The binder covers a stretch of β-strands and adjoining loops on a DUF3168 domain-containing protein from Sphingomonadales. This surface mixes aromatic and aliphatic side chains with small polar residues, a few charges and exposed backbone.

Target sequence: MRAEFIETKSRPLRPRRTVADRVRDALQHLAAYQSNLLGHTETPWASITFAGSRHELRLEFCGITACKAGEEFIAALPDHEFAIPGQLVADATISAVESCYTPEPRMVVTATLLLLEDA

Starting binder, a nanobody (VHH): DVQLVESGGGLVQPGGSLRLSCAASGFTDSINIMGWFRQAPGKEREFIGAIIWARNIPFYAVSVKGRFTISRDNSKNTLYLQMNSLRPEDTAVYYCAAIDIDIKSPEAYEYWGQGTLVTVSS

In silico complex, binder last:
């Protein structure tokens, strides 16, 4: 279920960058722009004292070059130093990797980030 | 069951230093955030600072900048608060708190210690 060909919408106005936009950009940059975003789920969390969001992104890497970038993404994510305005990254993990080798290499990497609002 | 036990409180003279400890036990998953709060008589509980556990990244309230340092020992599941240049207005009960977030839900569970008293007085 790829989203995008859809018509995108288009946009008469340029919207402000959201936290989700910044997470997506940070992960695509870490993936060397070799992935296709299959999905991005944002779920809020809160305790009495703190609040934030969990982000789950599914990134598809198709072909030999992209899969190499996917392996590098997997290795780098847990220790990556993020710079997302107003947010601290409390955890960044690879929660799933699905691989297929025929007819050509392909992997889908699920990354889960736990963000904390820095107020 | 999760438990947080603070220690290290006591009486100290103005200008002195004190190190508080908070030992955490009973966690089935990794702790996400641990932090320090304080409550002076007649006042609301005040955030001091916390640490993002997995990344070892502390962050602080503006009110204590430069005087207090948070650190942790991952092997002992222990959080520390180093307090320097103490003032009478730092007199309070100091509490440790921990946040465990179930990444799947995500539900956040917040745990508190019983507190340790710090008195700064001549």
């Amino acid at each position: 279920m790829r989203a995008e060909f859809i018509e995108t919408k288009s946009r008469p106005l340029r919207p402000r960058r959201t936290v989700a936009d910044r997470v997506r950009d940070a992960l695509q940059h870490l993936a060397a722009y070799q992935s296709n975003l299959l999905g991005h789920t944002e779920t809020p969390w809160a305790s009495i004292t703190f609040a934030g969001s969990r982000h789950e992104l599914r990134l598809e890497f198709c072909g030999i070059t992209a899969c190499k970038a996917g392996e590098e993404f997997i290795a780098a994510l847990p220790d990556h130093e993020f710079a997302i305005p107003g947010q601290l990254v409390a955890d960044a993990t690879i929660s799933a990797v699905e691989s297929c080798y025929t007819p050509e290499p392909r992997m889908v990497v699920t990354a889960t980030l736990l963000l904390l609002e820095d107020a | 069951d999760v438990q947080l036990v603070e220690s290290g409180g006591g009486l100290v003279q103005p200008g002195g230093s004190l190190r508080l400890s908070c030992a955490a036990s009973g966690f089935t998953d990794s702790i996400n955030i641990m932090g320090w709060f304080r409550q002076a008589p007649g006042k609301e509980r005040e955030f001091i600072g916390a640490i993002i556990w997995a990344r070892n990244i502390p962050f602080y309230a503006v009110s204590v900048k430069g005087r207090f340092t948070i650190s942790r020992d991952n092997s002992k599941n222990t959080l520390y608060l180093q307090m320097n240049s103490l003032r009478p207005e730092d007199t309070a009960v100091y509490y440790c708190a921990a946040i465990d977030i179930d990444i799947k839900s995500p539900e956040a569970y917040e745990y508190w210690g019983q507190g340790t008293l710090v008195t700064v007085s001549s």

Numbering runs sequentially along each chain and follows no antibody scheme. Every structure and outcome here reflects a computed view of the interface, not a laboratory measurement. Each mutant is made from the working design, the best so far, and compared with it.

## Mutant 1: N32K and I99V

The binder's N32, in CDR1, only grazes target L114, while I99, in CDR3, rests against target F50. In terms of binding the target, the pair is predicted to make the binder superior to the starting design, and both edits are carried forward.

K32 forms a salt bridge with target D91 and lies against L114, while V99 keeps the F50 contact. The binder's P106 and A108 also gain backbone hydrogen bonds to target A46, though K104 loses its bond to target R54. The new charge pair is the likeliest benefit, but neither edit is tested alone.

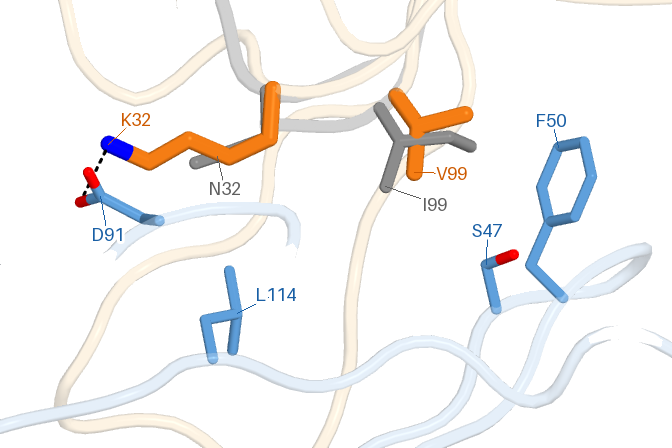
I99V and N32K beside target S47, F50, D91 and L114, with old side chains gray, new ones orange and target residues blue. Throughout, dashed lines are the polar contacts of just the one model drawn; the text follows the consensus of the predictions, so the two can differ.

## Mutant 2: K104E and E110Q

In CDR3, K104 now has no lasting contact, whereas E110 hydrogen-bonds to target S47 and T49 and to the backbone of I48 and T49. These edits leave the nanobody a much weaker binder in the prediction, and both are dropped.

No reliable binding pose emerges. Glutamine may serve that polar loop less well than a carboxylate, or the charge reversal at 104 may be responsible.

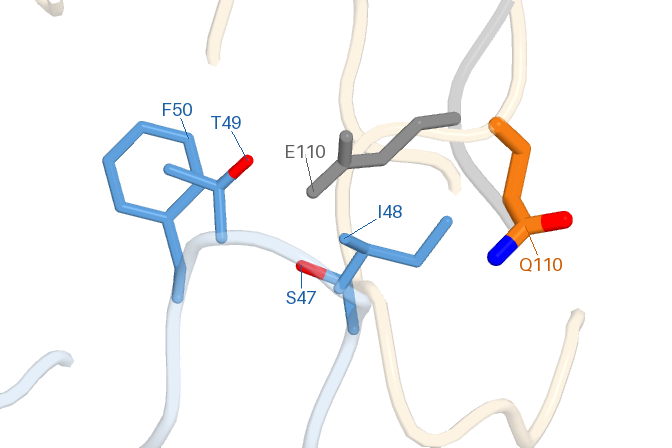
E110Q overlaid on the earlier design's pose, with target S47, I48, T49 and F50.

## Mutant 3: I103T and A108G

CDR3's I103 touches target T112 and makes a backbone hydrogen bond to R54. The binder's A108 sits against target W45 and S47 and bonds to A46. In this mutant, the binder's predicted hold on the target is weaker, so the working design stands.

T103 only brushes R54, and G108 retains just its backbone bond. Both edits remove nonpolar surface, which probably accounts for the decline.

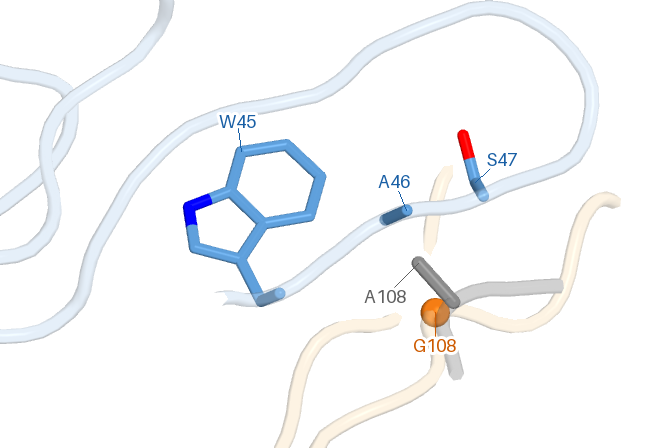
A108G with target W45, A46 and S47.

## Mutant 4: P106V and E110M

CDR3's P106 bonds through its backbone to target A46, and E110 engages the target's S47–T49 loop. For predicted binding, the edits put the binder roughly on par with the working design, and they are not kept.

V106 meets target T43 and R54, and the binder's K104 regains its bond to R54, while the A46 bonds disappear. M110 lies against S47 and T49 without hydrogen bonds. The glutamate's bonds thus appear dispensable here, although a gain from valine could be masking their loss.

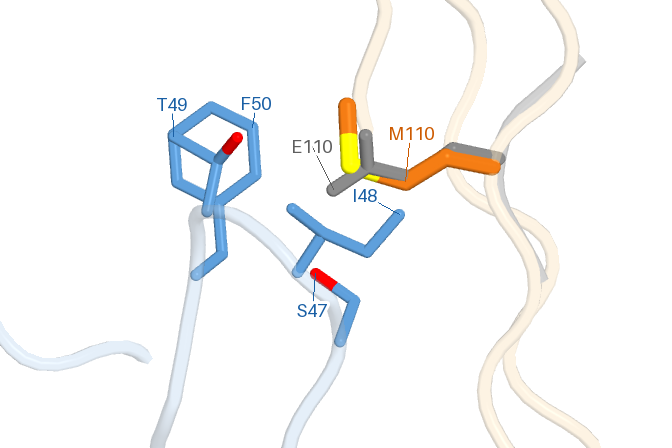
E110M with target S47, I48, T49 and F50.

## Mutant 5: A50D and F59M

In CDR2, A50 lightly touches target F50, and F59 nestles against target F50, L88 and L116. The edits are predicted to leave a far weaker binder and are discarded.

The complex has no dependable pose. Placing a charge beside a hydrophobic patch while removing an aromatic ring from it is plausibly costly on both counts.

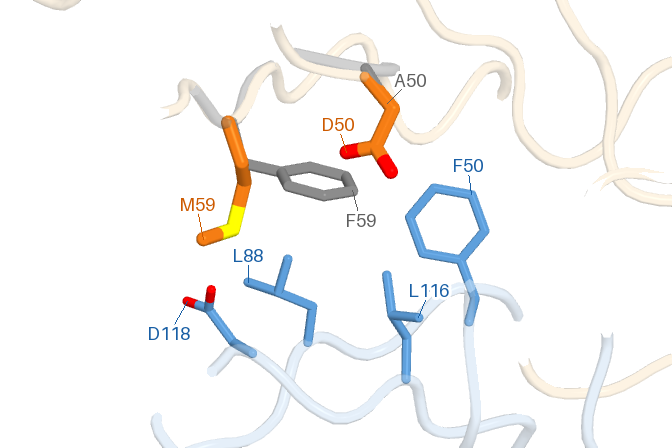
F59M and A50D overlaid on the earlier design's pose, with target F50, L88, L116 and D118.

## Mutant 6: I33P and E110V

CDR1's I33 contacts target F50 and L116, and the binder's E110 bonds to the S47–T49 loop. In this mutant, the modelled hold on the target is much weaker, and neither edit stays.

The binder cannot be placed with confidence. Proline may distort CDR1, and valine is short and cannot reproduce the glutamate's hydrogen bonds.

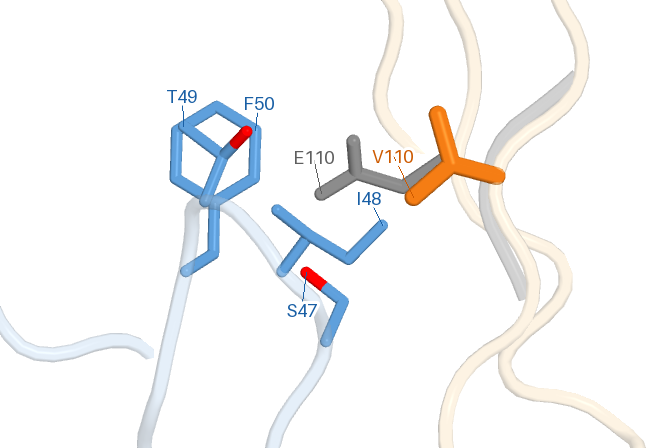
E110V overlaid on the earlier design's pose, with target S47, I48, T49 and F50.

## Mutant 7: I33W and P106M

The binder's I33 lies on target F50 and L116, while P106 bonds to target A46. In terms of binding, these edits are expected to make it far inferior to the working design, which is retained.

W33 keeps the same partners, and M106 reaches target T43, W45 and R54. Framework contacts shift: F47 loses target F50, and F37 moves from target T49 to F50. Tryptophan may crowd this cluster, though the contacts do not clearly explain so large a drop.

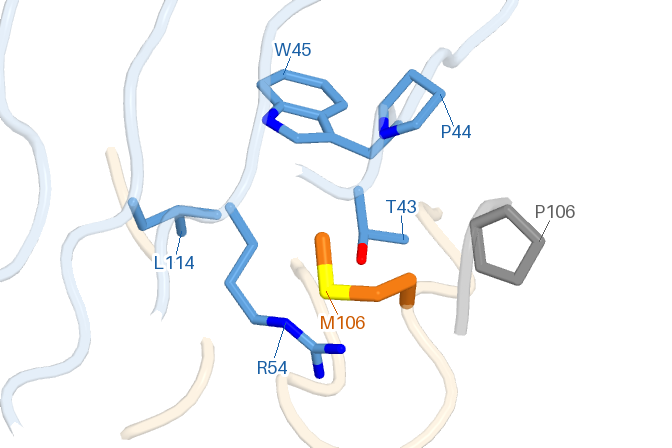
P106M with target T43, P44, W45, R54 and L114.

## Mutant 8: I52W and F59L

CDR2's I52 covers target L88 and A90, and its neighbor F59 covers target F50, L88 and L116. The pair leaves a much weaker predicted binder and is set aside.

No trustworthy pose results. Tryptophan may be too bulky at 52, or leucine may cover too little of the patch under the original ring.

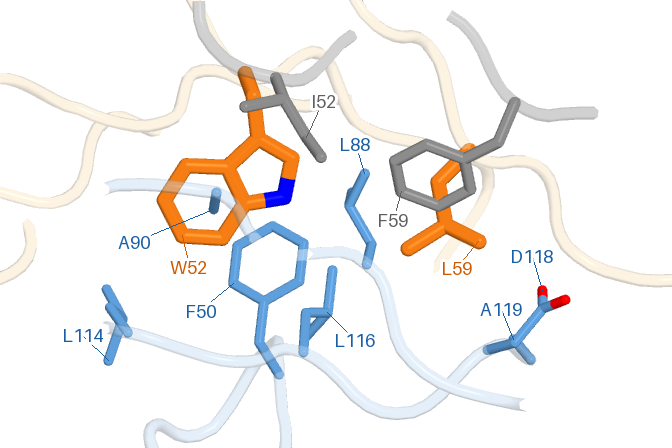
I52W and F59L with target F50, L88, A90, L114, L116, D118 and A119.

## Mutant 9: E107L and E110L

CDR3's E107 skims target A46, while E110 bonds to the S47–T49 loop. With both leucines, the binder's computed hold is far weaker, and the edits are rejected.

L107 remains peripheral, and L110 only grazes S47 and T49. Branched leucine may fit this loop less well than flexible methionine, losing close contact along with the hydrogen bonds, although L107 could contribute.

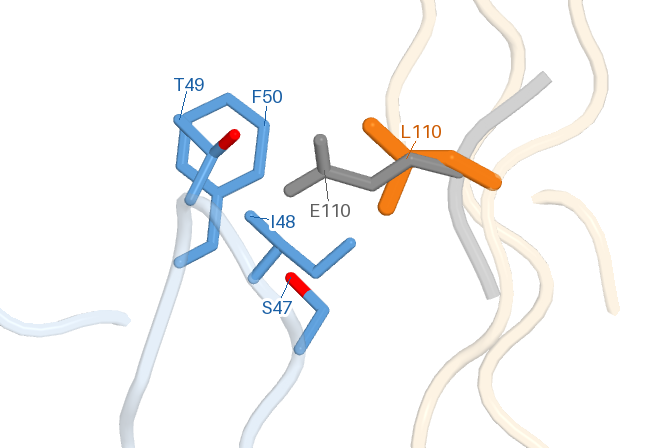
E110L with target S47, I48, T49 and F50.

## Mutant 10: P106W and E110L

The binder's P106 and E110 bond to target A46 and the S47–T49 loop, respectively. For binding the target, this combination is predicted to be far inferior to the working design and is not adopted.

W106 contacts target R54 and L114, but the A46 bonds are gone and L110 scarcely reaches S47. Leucine at 110, shared with the previous mutant, is the natural suspect, though tryptophan's bulk may also matter.

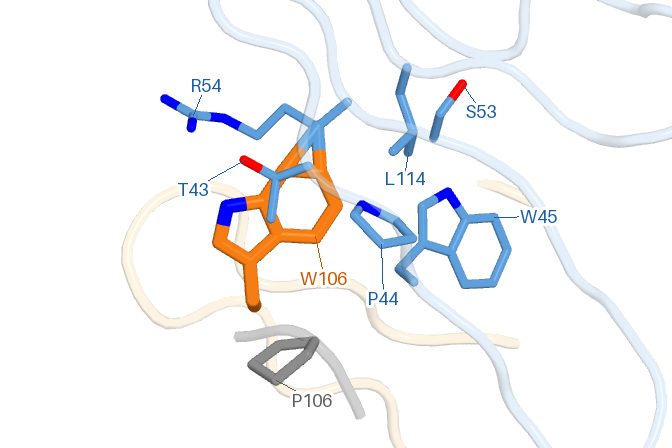
P106W with target T43, P44, W45, S53, R54 and L114.

## Mutant 11: R55I and E107K

CDR2's R55 hydrogen-bonds to the backbone of target P78, H80 and V89 and leans on F82 and V89. The binder's E107 just brushes target A46. The edits leave a weaker binder by prediction, and both are dropped.

I55 makes only glancing contact with P78 and V89, K107 has no steady partner, and CDR3 loses its A46 bonds. Isoleucine's side chain cannot donate hydrogen bonds to backbone carbonyls, which probably explains much of the loss.

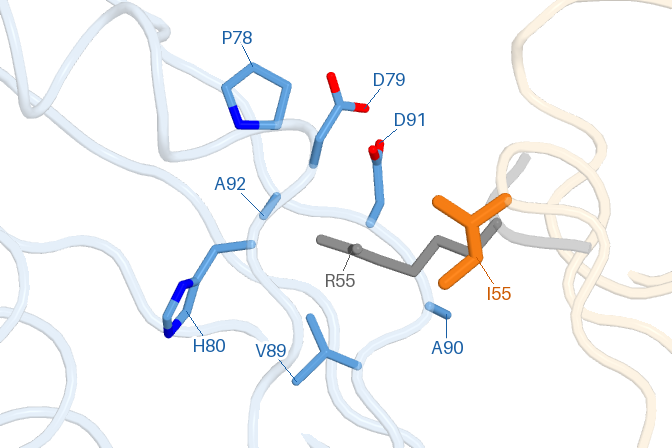
R55I with target P78, D79, H80, V89, A90, D91 and A92.

## Mutant 12: I101V and K104S

CDR3's I101 rests on target W45 and L114, and K104 has no stable partner. In this mutant, the predicted hold is essentially unchanged, and the working design stays as it is.

V101 keeps both contacts and S104 makes no lasting ones, suggesting that a slightly smaller aliphatic residue suffices at 101.

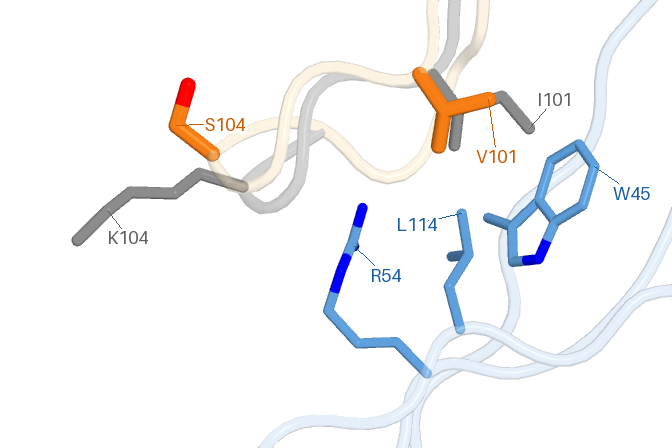
I101V and K104S with target W45, R54 and L114.

## Mutant 13: K32R and D102W

The binder's K32 pairs with target D91 and touches L114, while CDR3's D102 makes a backbone hydrogen bond to target R54. In modelled binding, the edits make the binder far inferior to the working design, so neither is kept.

Neither new residue holds a steady contact, and the binder's I31 now meets D91 and L114. Keeping a positive charge does not preserve the salt bridge here, perhaps because arginine fits poorly or tryptophan rearranges the loops.

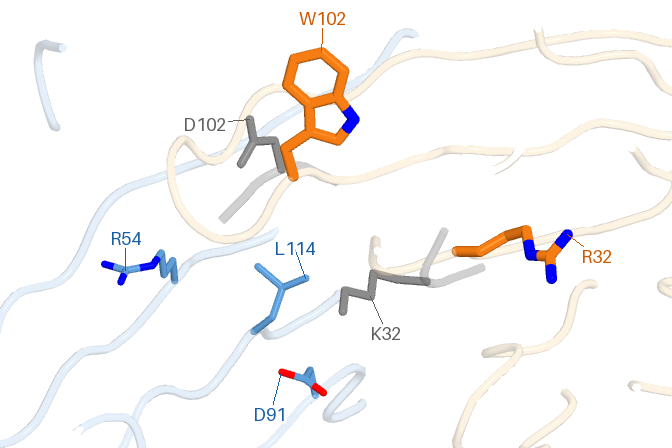
K32R and D102W with target R54, D91 and L114.

## Mutant 14: D29S and P106V

CDR1's D29 has no persistent target contact, and CDR3's P106 bonds to target A46. The edits leave a stronger predicted binder, and both enter the working design.

S29 also lacks a steady partner. V106 settles against target T43 and R54, the binder's I103 gains target L114, and K104 bonds through its backbone to R54. The binder's A108 gives up target W45 and A46. A better CDR3 fit around R54 seems likely, but an indirect effect of D29S cannot be excluded.

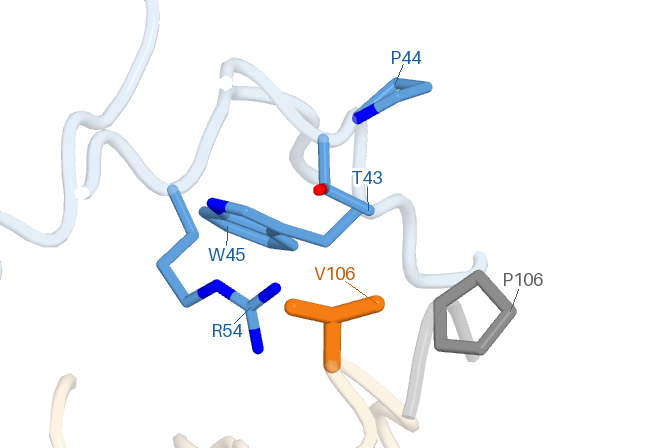
P106V with target T43, P44, W45 and R54.

## Mutant 15: K104E and E110Q

This pair returns with the binder's K104 now bonded to target R54, and E110 still engaging the S47–T49 loop. The binder's predicted hold is again much weaker, and the edits are discarded.

Once more there is no reliable pose. Since serine at 104 and methionine at 110 are tolerated in other pairs, the fault may lie with these particular replacements or their combination.

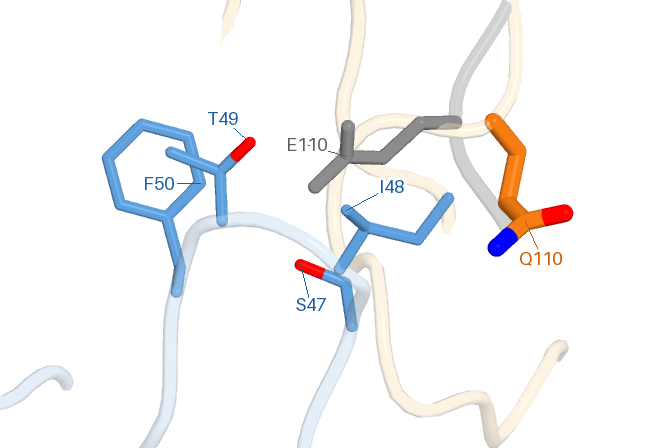
E110Q overlaid on the earlier design's pose, with target S47, I48, T49 and F50.

## What the target wants

The best design is mutant 14, which carries D29S, N32K, I99V and P106V. It has a confidently modelled interface and is predicted to bind far better than the start.

Final sequence: DVQLVESGGGLVQPGGSLRLSCAASGFTSSIKIMGWFRQAPGKEREFIGAIIWARNIPFYAVSVKGRFTISRDNSKNTLYLQMNSLRPEDTAVYYCAAVDIDIKSVEAYEYWGQGTLVTVSS

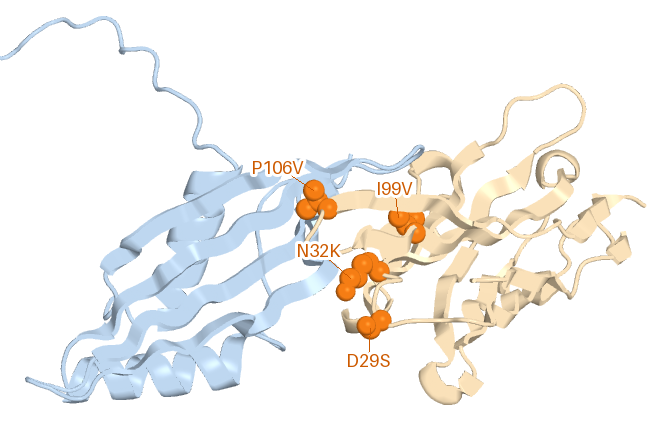
The final complex, with the target pale blue, the binder pale orange and side chains that differ from the start as orange spheres.

The predictions favor close hydrophobic cover of target F50, L88, A90 and L116, supplied by aliphatic residues at binder positions 33, 52 and 99 and phenylalanines at 37, 47 and 59. Over target T43, W45, R54 and L114, they favor modest aliphatic side chains in CDR3: isoleucine or valine at 101, isoleucine at 103 and valine at 106.

Around these patches, they favor lysine at 32 for target D91, arginine at 55 for the target's exposed backbone, and alanine at 108 and glutamate at 110 for the S47–T49 loop. Methionine is the only replacement at 110 seen without a predicted loss, and only alongside P106V.

The predictions argue against tryptophan at binder positions 33, 52, 102 or 106, proline at 33, a charge at 50, loss of the ring at 59, arginine at 32, glutamate at 104, and glutamine, valine or leucine at 110. Each warning comes from paired edits, so the blame on any single substitution remains an inference.